User: The target is Filamentation induced by cAMP protein Fic-like C-terminal domain-containing protein.

Target sequence: MDLLKNLTRESTLVELMADMGRTDRTKFRKNVLLPLIQDGLIELTIPDKPRSQHQRYRITPVGKKALEENHQ

Starting antibody Fv, numbered sequentially along each chain: VH: QVQLVQSGGGLVKPGGSLRLSCAASGFTFRLWKMSWIRQAPGKGLEWVSDINGGTGATEYADFVKGRLTISRDNVKNSMYLHMNSLRVEDTAVYYCARITFNSGVWGQGTLVTVSA VL: EIVMTQSPGTLSLSPGETATLSCRASQMLRSYRFAWYQQRRGQAPRLLIYGADIRYTDTPDRFRGSGSGTDFILTISRLEPEDFAVYYCQYLGRNSITFGQGTKLEIK

Here is the predicted structure of the unmutated complex.
């Protein structure tokens, strides 16, 4: 859930890694990003081109609910 | 585009065994949690088991313990339910599903009948 | 262990009427994990509402979800013949999936 707090705006992979103090891109994608994408809490802005240099990530409507409910 | 196609049901006597199959397409199967849900005739939906994509970790409903086993083959994009020591009360339609907070994709269902 | 109890068990109404279906949980639930499913006879379940109140793709706007905590409501306005089906609440637990026992909405 900490990543959801950093998605106040659309963000690149590098920006999210920096915000969370992570340096291992492969581990970050597999252990942090992919579970959130699979659960539908965040989404790709360019889903047809997953390797796009313009790719960004954004919070979904159900992701915003999850963020709010974990803040109580 | 996302599809789950099931096979492997049928009629079996008490104490018998079956393997149910669920073939996935239209998504990167190996990364996703998959589920089995069952429905006895005229009854409600009952969760059976989950298998995680990354770790392969499994979870089972309490009633299952030791008799039904979930597995996956990420090369074949398939999930299985191995059913052993079957009882009449295991008679149900079995669904495979990919369920998330914002989506639900279900197979067509496979009938398993356990009868003497 | 989370138990969800739906009420009523059976609801008999006519097309054009409004149905109100209840799901009560044994403990406080997180709304983002809560969903409503429809199952027509002979078919697999179909997602209608997720996040307690967000309509899934192709869900008509006459379907509305509400509630939080332990009490959740599905309201179906202007009932159509195809709406007469069984409805299930569903919760995605950390290590499990829970369903209510279902409410059958039948034509009067």
């Amino acid at each position: 859930m900490d990543l959801l707090k950093n998605l106040t705006r659309e963000s690149t992979l590098v920006e999210l890694m920096a915000d969370m103090g992570r340096t291992d891109r492969t581990k970050f994608r597999k252990n942090v990003l992919l579970p959130l994408i699979q659960d539908g809490l965040i989404e790709l802005t360019i889903p047809d081109k997953p390797r796009s240099q313009h790719q960004r990530y954004r919070i979904t409507p159900v992701g915003k609910k999850a963020l709010e409910e974990n803040h109580q | 585009q996302v599809q789950l196609v099931q096979s492997g049901g049928g009629l079996v006597k008490p104490g018998g065994s079956l393997r149910l199959s669920c073939a996935a397409s239209g998504f990167t199967f190996r990364l996703w949690k998959m589920s089995w849900i069952r429905q006895a005739p005229g009854k409600g939906l009952e969760w059976v088991s989950d298998i995680n994509g990354g770790t392969g970790a499994t979870e089972y409903a309490d009633f299952v313990k030791g008799r039904l086993t979930i597995s996956r083959d990420n090369v074949k994009n398939s999930m299985y339910l191995h059913m052993n020591s079957l009882r009449v009360e295991d008679t149900a339609v079995y669904y495979c599903a990919r369920i998330t907070f914002n989506s639900g994709v279900w197979g067509q269902g496979t009938l398993v009948t356990v009868s003497a | 262990e989370i138990v969800m109890t739906q009420s009523p068990g059976t609801l008999s109404l006519s097309p054009g009427e409004t149905a109100t279906l209840s799901c009560r949980a044994s403990q406080m639930l997180r709304s983002y994990r809560f969903a409503w499913y429809q199952q027509r006879r002979g078919q697999a379940p179909r997602l209608l509402i997720y996040g307690a109140d967000i309509r899934y793709t192709d869900t008509p706007d006459r379907f509305r979800g509400s509630g939080s905590g332990t009490d959740f409501i599905l309201t179906i306005s202007r009932l159509e013949p195809e709406d007469f089906a069984v409805y299930y609440c569903q919760y995605l637990g950390r290590n499990s999936i829970t369903f209510g026992q279902g409410t059958k909405l039948e034509i009067k």

Reply: All structures and outcomes here are computed predictions, with no binding measurements behind them.

User: What happens with heavy W to Q at position 32, heavy F to W at 101 and light D to H at 53?

Reply: Predicted binding is much weaker, and the mutant has no reliable pose. In the starting design, heavy W32 rests on target Q38, heavy F101 sits against target D39, L41 and V62, and light D53 forms a salt bridge with target K65. Disturbing any of these could be responsible, and the starting design remains the current lead.

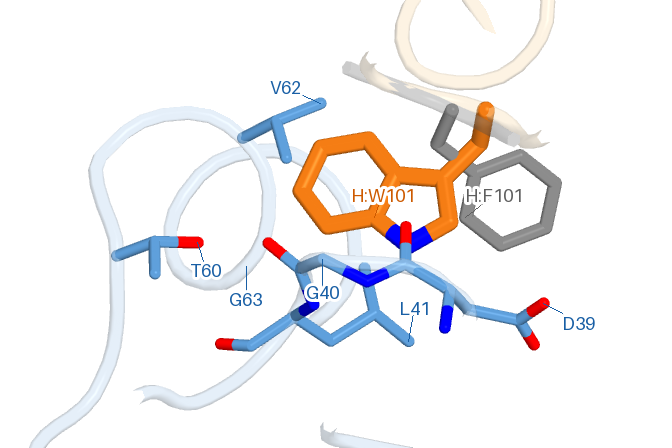
Heavy F to W at 101, overlaid on the earlier pose near target D39, L41 and V62, with the old side chain gray, the new one orange and target residues blue. The close-ups each come from a single predicted structure, whose polar contacts are dashed; the discussion ignores those that don't recur across predictions.

User: What about heavy T to V at 28, heavy L to M at 31 and light I to L at 54?

Reply: These edits are predicted to improve binding, and all three carry forward into the current lead. In CDR-H1, V28 meets target D48 and P50, where T28 had no stable contact. Heavy M31 also reaches target P50, keeping its contact with L34 and backbone hydrogen bond to Q38. Light L54 still covers target P61, V62 and K65.

Elsewhere, heavy W32 gains target I37 and heavy N52 hydrogen-bonds to target Q38, while light Y32 loses its backbone hydrogen bond to target E69. Nonpolar packing against the proline plausibly helps, though no edit is isolated.

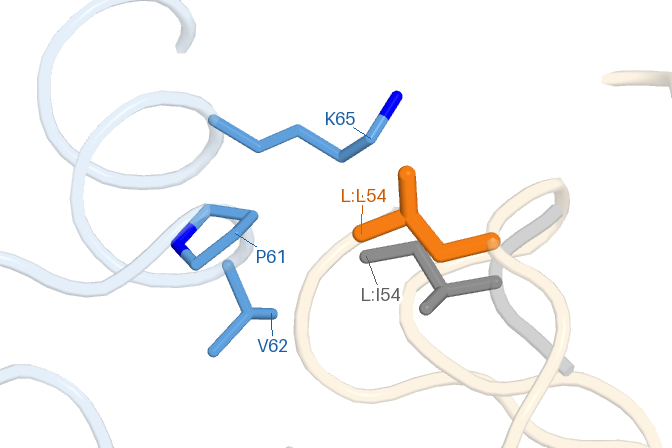
Light I to L at 54, beside target P61, V62 and K65.

User: How about heavy T to S at 100 and light Y to L at 32?

Reply: The pair is predicted to be deleterious, so the current lead stays. Heavy S100 still touches target D39, and light L32 keeps target K65, A66 and E69. Light L32's backbone hydrogen bond and light R30's salt bridge to target E69 are even gains, so the contacts do not explain the drop.

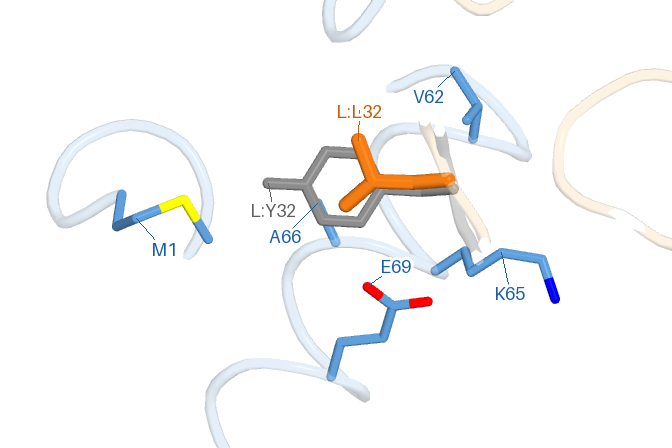
Light Y to L at 32, near target K65, A66 and E69.

User: And heavy G to A at 54, light R to Q at 30 and light Y to F at 32?

Reply: Predicted binding is weaker. Light Q30 loses arginine's hydrogen bond to target N70, and light F32, lacking the hydroxyl, no longer reaches target E69. Heavy A54 gives up glycine's faint contact with target L34 and Q38. A looser hold on the target's last helix may be the cost.

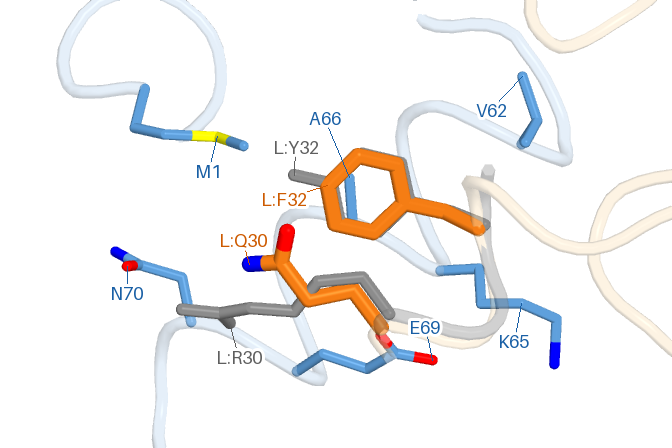
Light Y to F at 32 and R to Q at 30, near target A66, E69 and N70.

User: What do heavy G to Y at 53, F to I at 101 and N to L at 102 do?

Reply: They are predicted to impair binding severely, leaving no dependable pose. In the current lead, heavy G53 grazes target Q38, while in CDR-H3, F101 bonds backbone to backbone with target D39 and N102 hydrogen-bonds to the backbone of target G40. Losing the phenyl ring or adding bulk at the other two sites could spoil this fit.

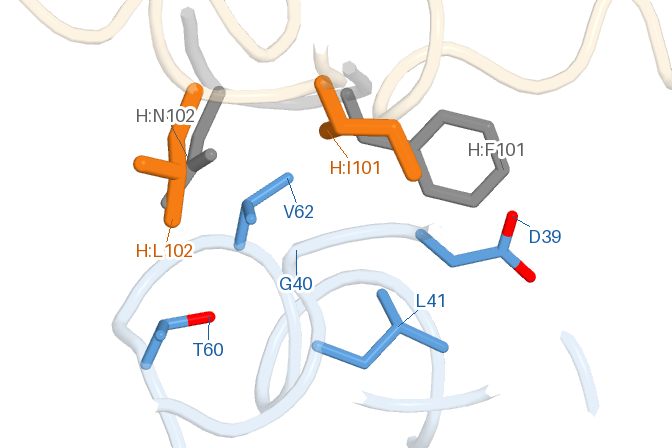
Heavy F to I at 101 and N to L at 102, near target D39, G40, L41 and V62.

User: Suppose the edits are heavy V to G at 28, M to I at 31 and K to Q at 33.

Reply: This mutant is predicted to bind more weakly. Heavy G28 loses target D48 and P50, heavy I31 also loses P50, and heavy Q33 no longer brushes target Q38. Heavy N52's bond to target Q38 and heavy N102's contact with target V62 go too, although light Y32 regains its backbone bond to target E69. The result fits the idea that covering target P50 matters.

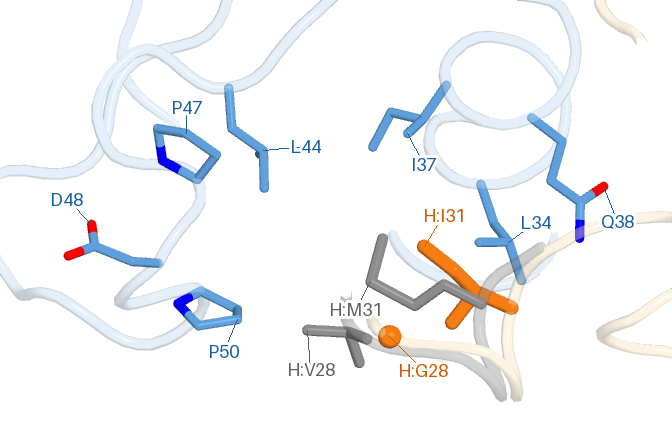
Heavy M to I at 31 and V to G at 28, near target L34, Q38, D48 and P50.

User: What about heavy F to W at 101, heavy N to D at 102 and light R to Y at 30?

Reply: Predicted binding is far weaker, with no trustworthy pose. Tryptophan may be too large for heavy F101's place by target L41 and V62, and heavy D102 would bring negative charge near target D39. Light Y30 also replaces the arginine that bonds to target N70.

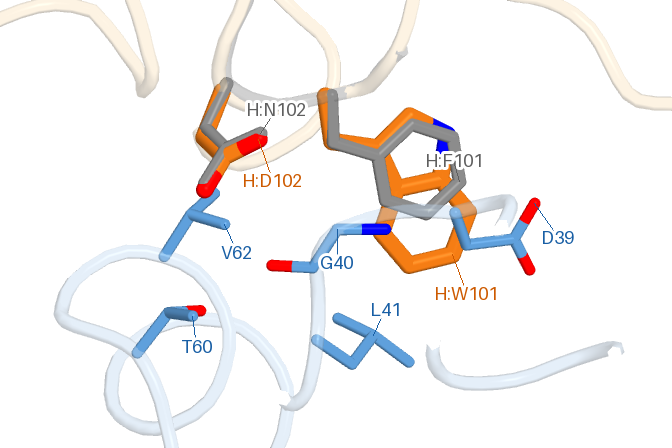
Heavy F to W at 101 and N to D at 102, near target D39, G40, L41 and V62.

User: How do light R to M at 30, Y to Q at 32 and D to G at 53 fare?

Reply: They are predicted to be strongly deleterious, and the model cannot place the antibody with confidence. The replaced side chains all hold one target helix, through a hydrogen bond to N70, packing along K65, A66 and E69, and the salt bridge to K65. Removing them together probably leaves the light chain too little grip.

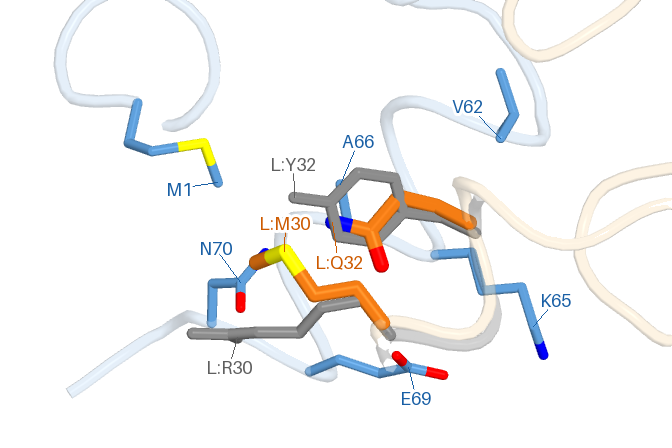
Light Y to Q at 32 and R to M at 30, near target K65, A66, E69 and N70.

User: And heavy N to T at 52 with heavy F to R at 101?

Reply: Predicted binding is much weaker, and no convincing pose emerges. Heavy T52 replaces the amide that bonds to target Q38. Heavy R101 could in principle pair with target D39, but its charge seems poorly suited to nonpolar target L41 and V62.

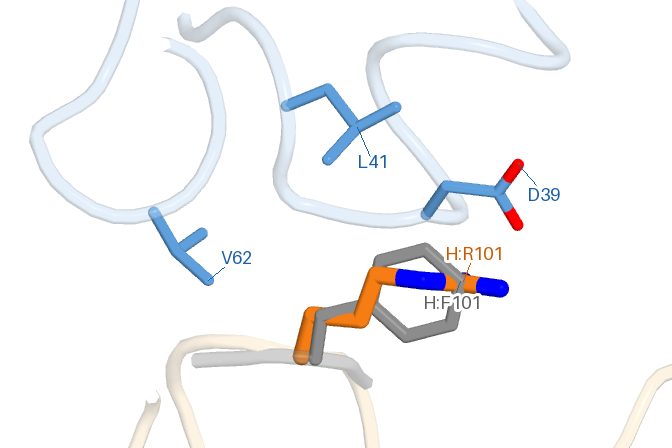
Heavy F to R at 101, near target D39, L41 and V62.

User: What comes of heavy G to W at 53 and light Y to M at 32?

Reply: The edits are predicted to impair binding. Heavy W53 gains packing on target L34 and Q38 and a hydrogen bond to Q38, but heavy N52 loses its own bond there and heavy T100 leaves target D39. Light M32 retains only target A66. The losses apparently outweigh what the new ring adds.

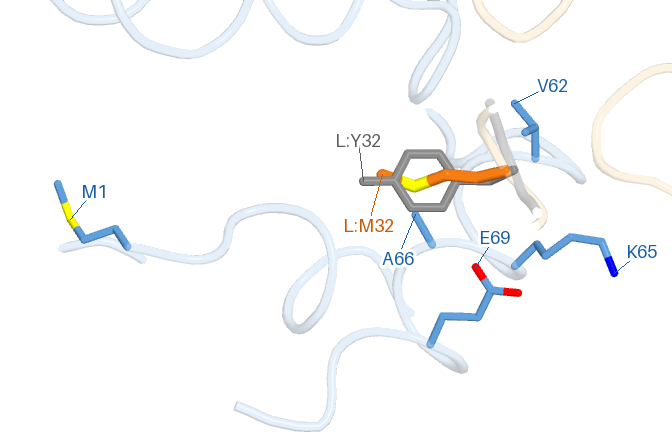
Light Y to M at 32, near target K65, A66 and E69.

User: How about heavy G to F at 54, S to D at 103 and G to A at 104?

Reply: Predicted binding is weaker. Heavy F54 now lies against target K30 and L34, and heavy 103 and 104 make no lasting target contact before or after. The contacts leave this unexplained, though replacing glycines can strain a loop.

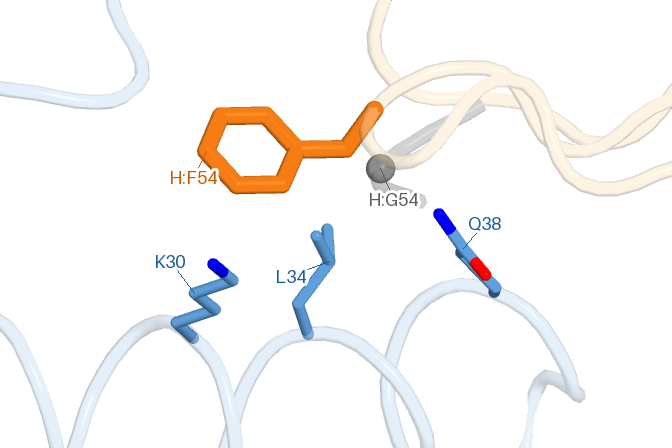
Heavy G to F at 54, near target K30, L34 and Q38.

User: What about light Y to F at 50 and L to V at 54?

Reply: This pair is predicted to be deleterious. Light F50, in the framework, still touches target V62. In CDR-L2, however, the shorter V54 loses target P61 and V62 and only skims K65, which suggests that this position needs reach.

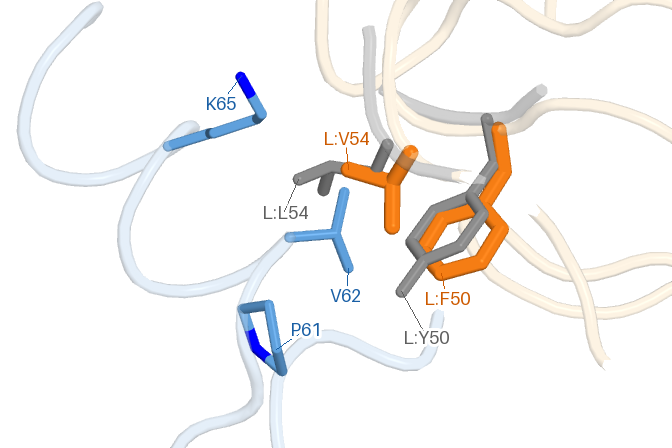
Light L to V at 54 and Y to F at 50, beside target P61, V62 and K65.

User: And heavy G to E at 54 with light Y to R at 32?

Reply: Predicted binding is far weaker. Light R32 forms a salt bridge with target E69 but loses target K65, whose like charge may repel it. Heavy E54 only grazes target L34, while heavy N52 and T100 lose target Q38 and D39, respectively. The new charge pair does not appear to compensate.

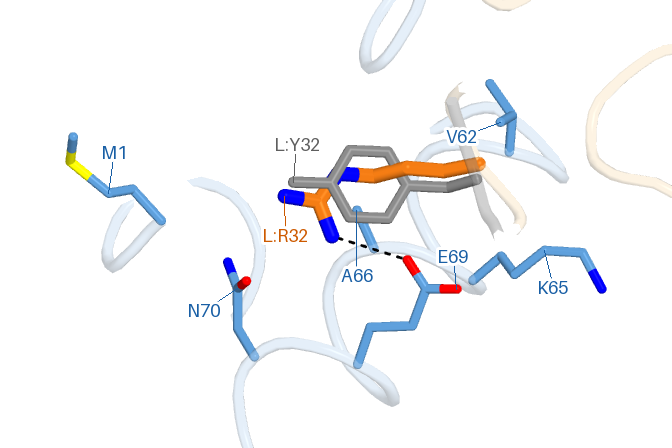
Light Y to R at 32, near target K65, A66 and E69.

User: What do light Y to V at 32 and L to Q at 54 do?

Reply: They are predicted to impair binding. Light V32 trades target E69 for V62, and light G51 gains a backbone hydrogen bond to target K65. Polar light Q54 comes away from target P61, V62 and K65 altogether, consistent with that patch preferring a hydrophobic partner.

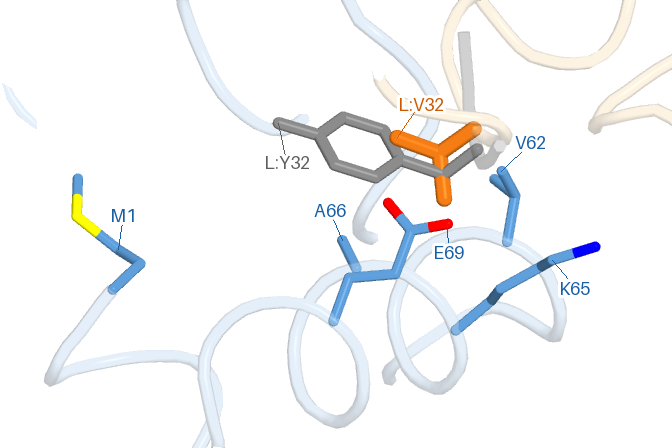
Light Y to V at 32, near target V62, K65, A66 and E69.

User: How does the mutant with heavy R to E at 30 and N to A at 102 fare?

Reply: Predicted binding is stronger, and it becomes the current lead with both edits. Heavy 30 has no persistent target contact as either residue. Heavy A102 gives up the hydrogen bond to target G40 and only lightly touches target D39, G40 and V62. The contacts do not account for the gain. A small side chain may ease the loop's fit, or the charge reversal may act at a distance.

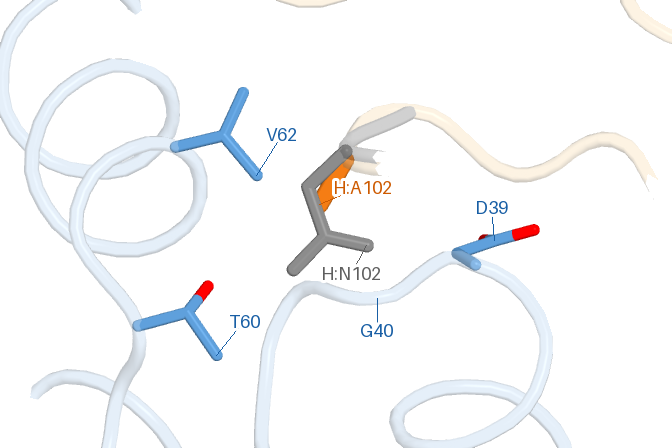
Heavy N to A at 102, near target D39, G40 and V62.

User: What about heavy N to D at 52, heavy A to I at 102 and light Y to R at 32?

Reply: The combination is predicted to be highly deleterious, with no reliable pose, so the current lead stands. Heavy D52 changes the hydrogen-bond partner of target Q38, heavy I102 may crowd target G40, and light R32 removes the ring lying along target K65, A66 and E69.

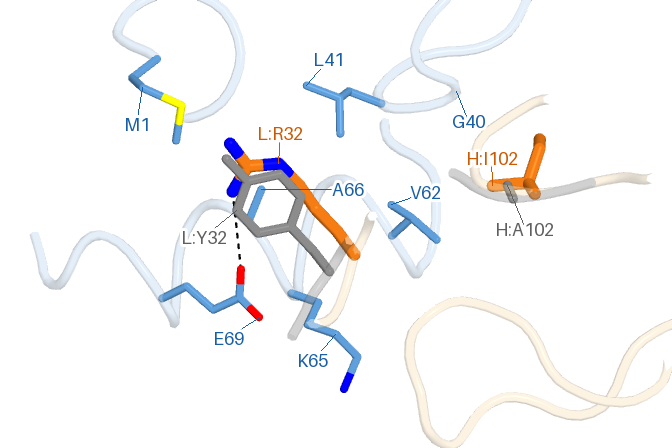
Light Y to R at 32 and heavy A to I at 102, near target G40, V62, K65 and E69.

User: Which design is best overall?

Reply: It is the current lead, carrying heavy V28, E30, M31 and A102 and light L54. Its predicted binding is much stronger than the starting design's, with moderate confidence in the interface.

Its sequence is: VH: QVQLVQSGGGLVKPGGSLRLSCAASGFVFEMWKMSWIRQAPGKGLEWVSDINGGTGATEYADFVKGRLTISRDNVKNSMYLHMNSLRVEDTAVYYCARITFASGVWGQGTLVTVSA VL: EIVMTQSPGTLSLSPGETATLSCRASQMLRSYRFAWYQQRRGQAPRLLIYGADLRYTDTPDRFRGSGSGTDFILTISRLEPEDFAVYYCQYLGRNSITFGQGTKLEIK

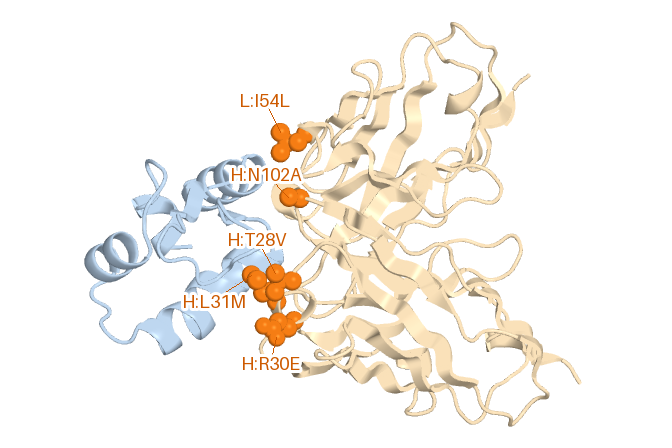
The final complex, with the target pale blue, the binder pale orange and side chains changed from the start as orange spheres.

User: What does this target want from a binder?

Reply: The predictions favor holding two target helices and a neighboring loop, though each preference is inferred from combined edits. Around target I37 to L41, they favor heavy W32 for packing, N52 and the backbone of M31 for hydrogen bonds to target Q38, and T100 and F101 against target D39, with F101's ring reaching target L41 and V62. Hydrophobic heavy V28 and M31 cover target P50, with M31 now touching target L44 in place of L34.

Along target P61 to E69, they favor aromatic light Y32 and Y50, acidic light D53 opposite target K65, and a hydrophobic side chain with leucine's reach at light 54. The backbone of light S31 bonds to target E69.

They disfavor replacing heavy F101, light Y32 or the glycines at heavy 53 and 54, putting a bulky or acidic residue at heavy 102, and making light 54 short or polar.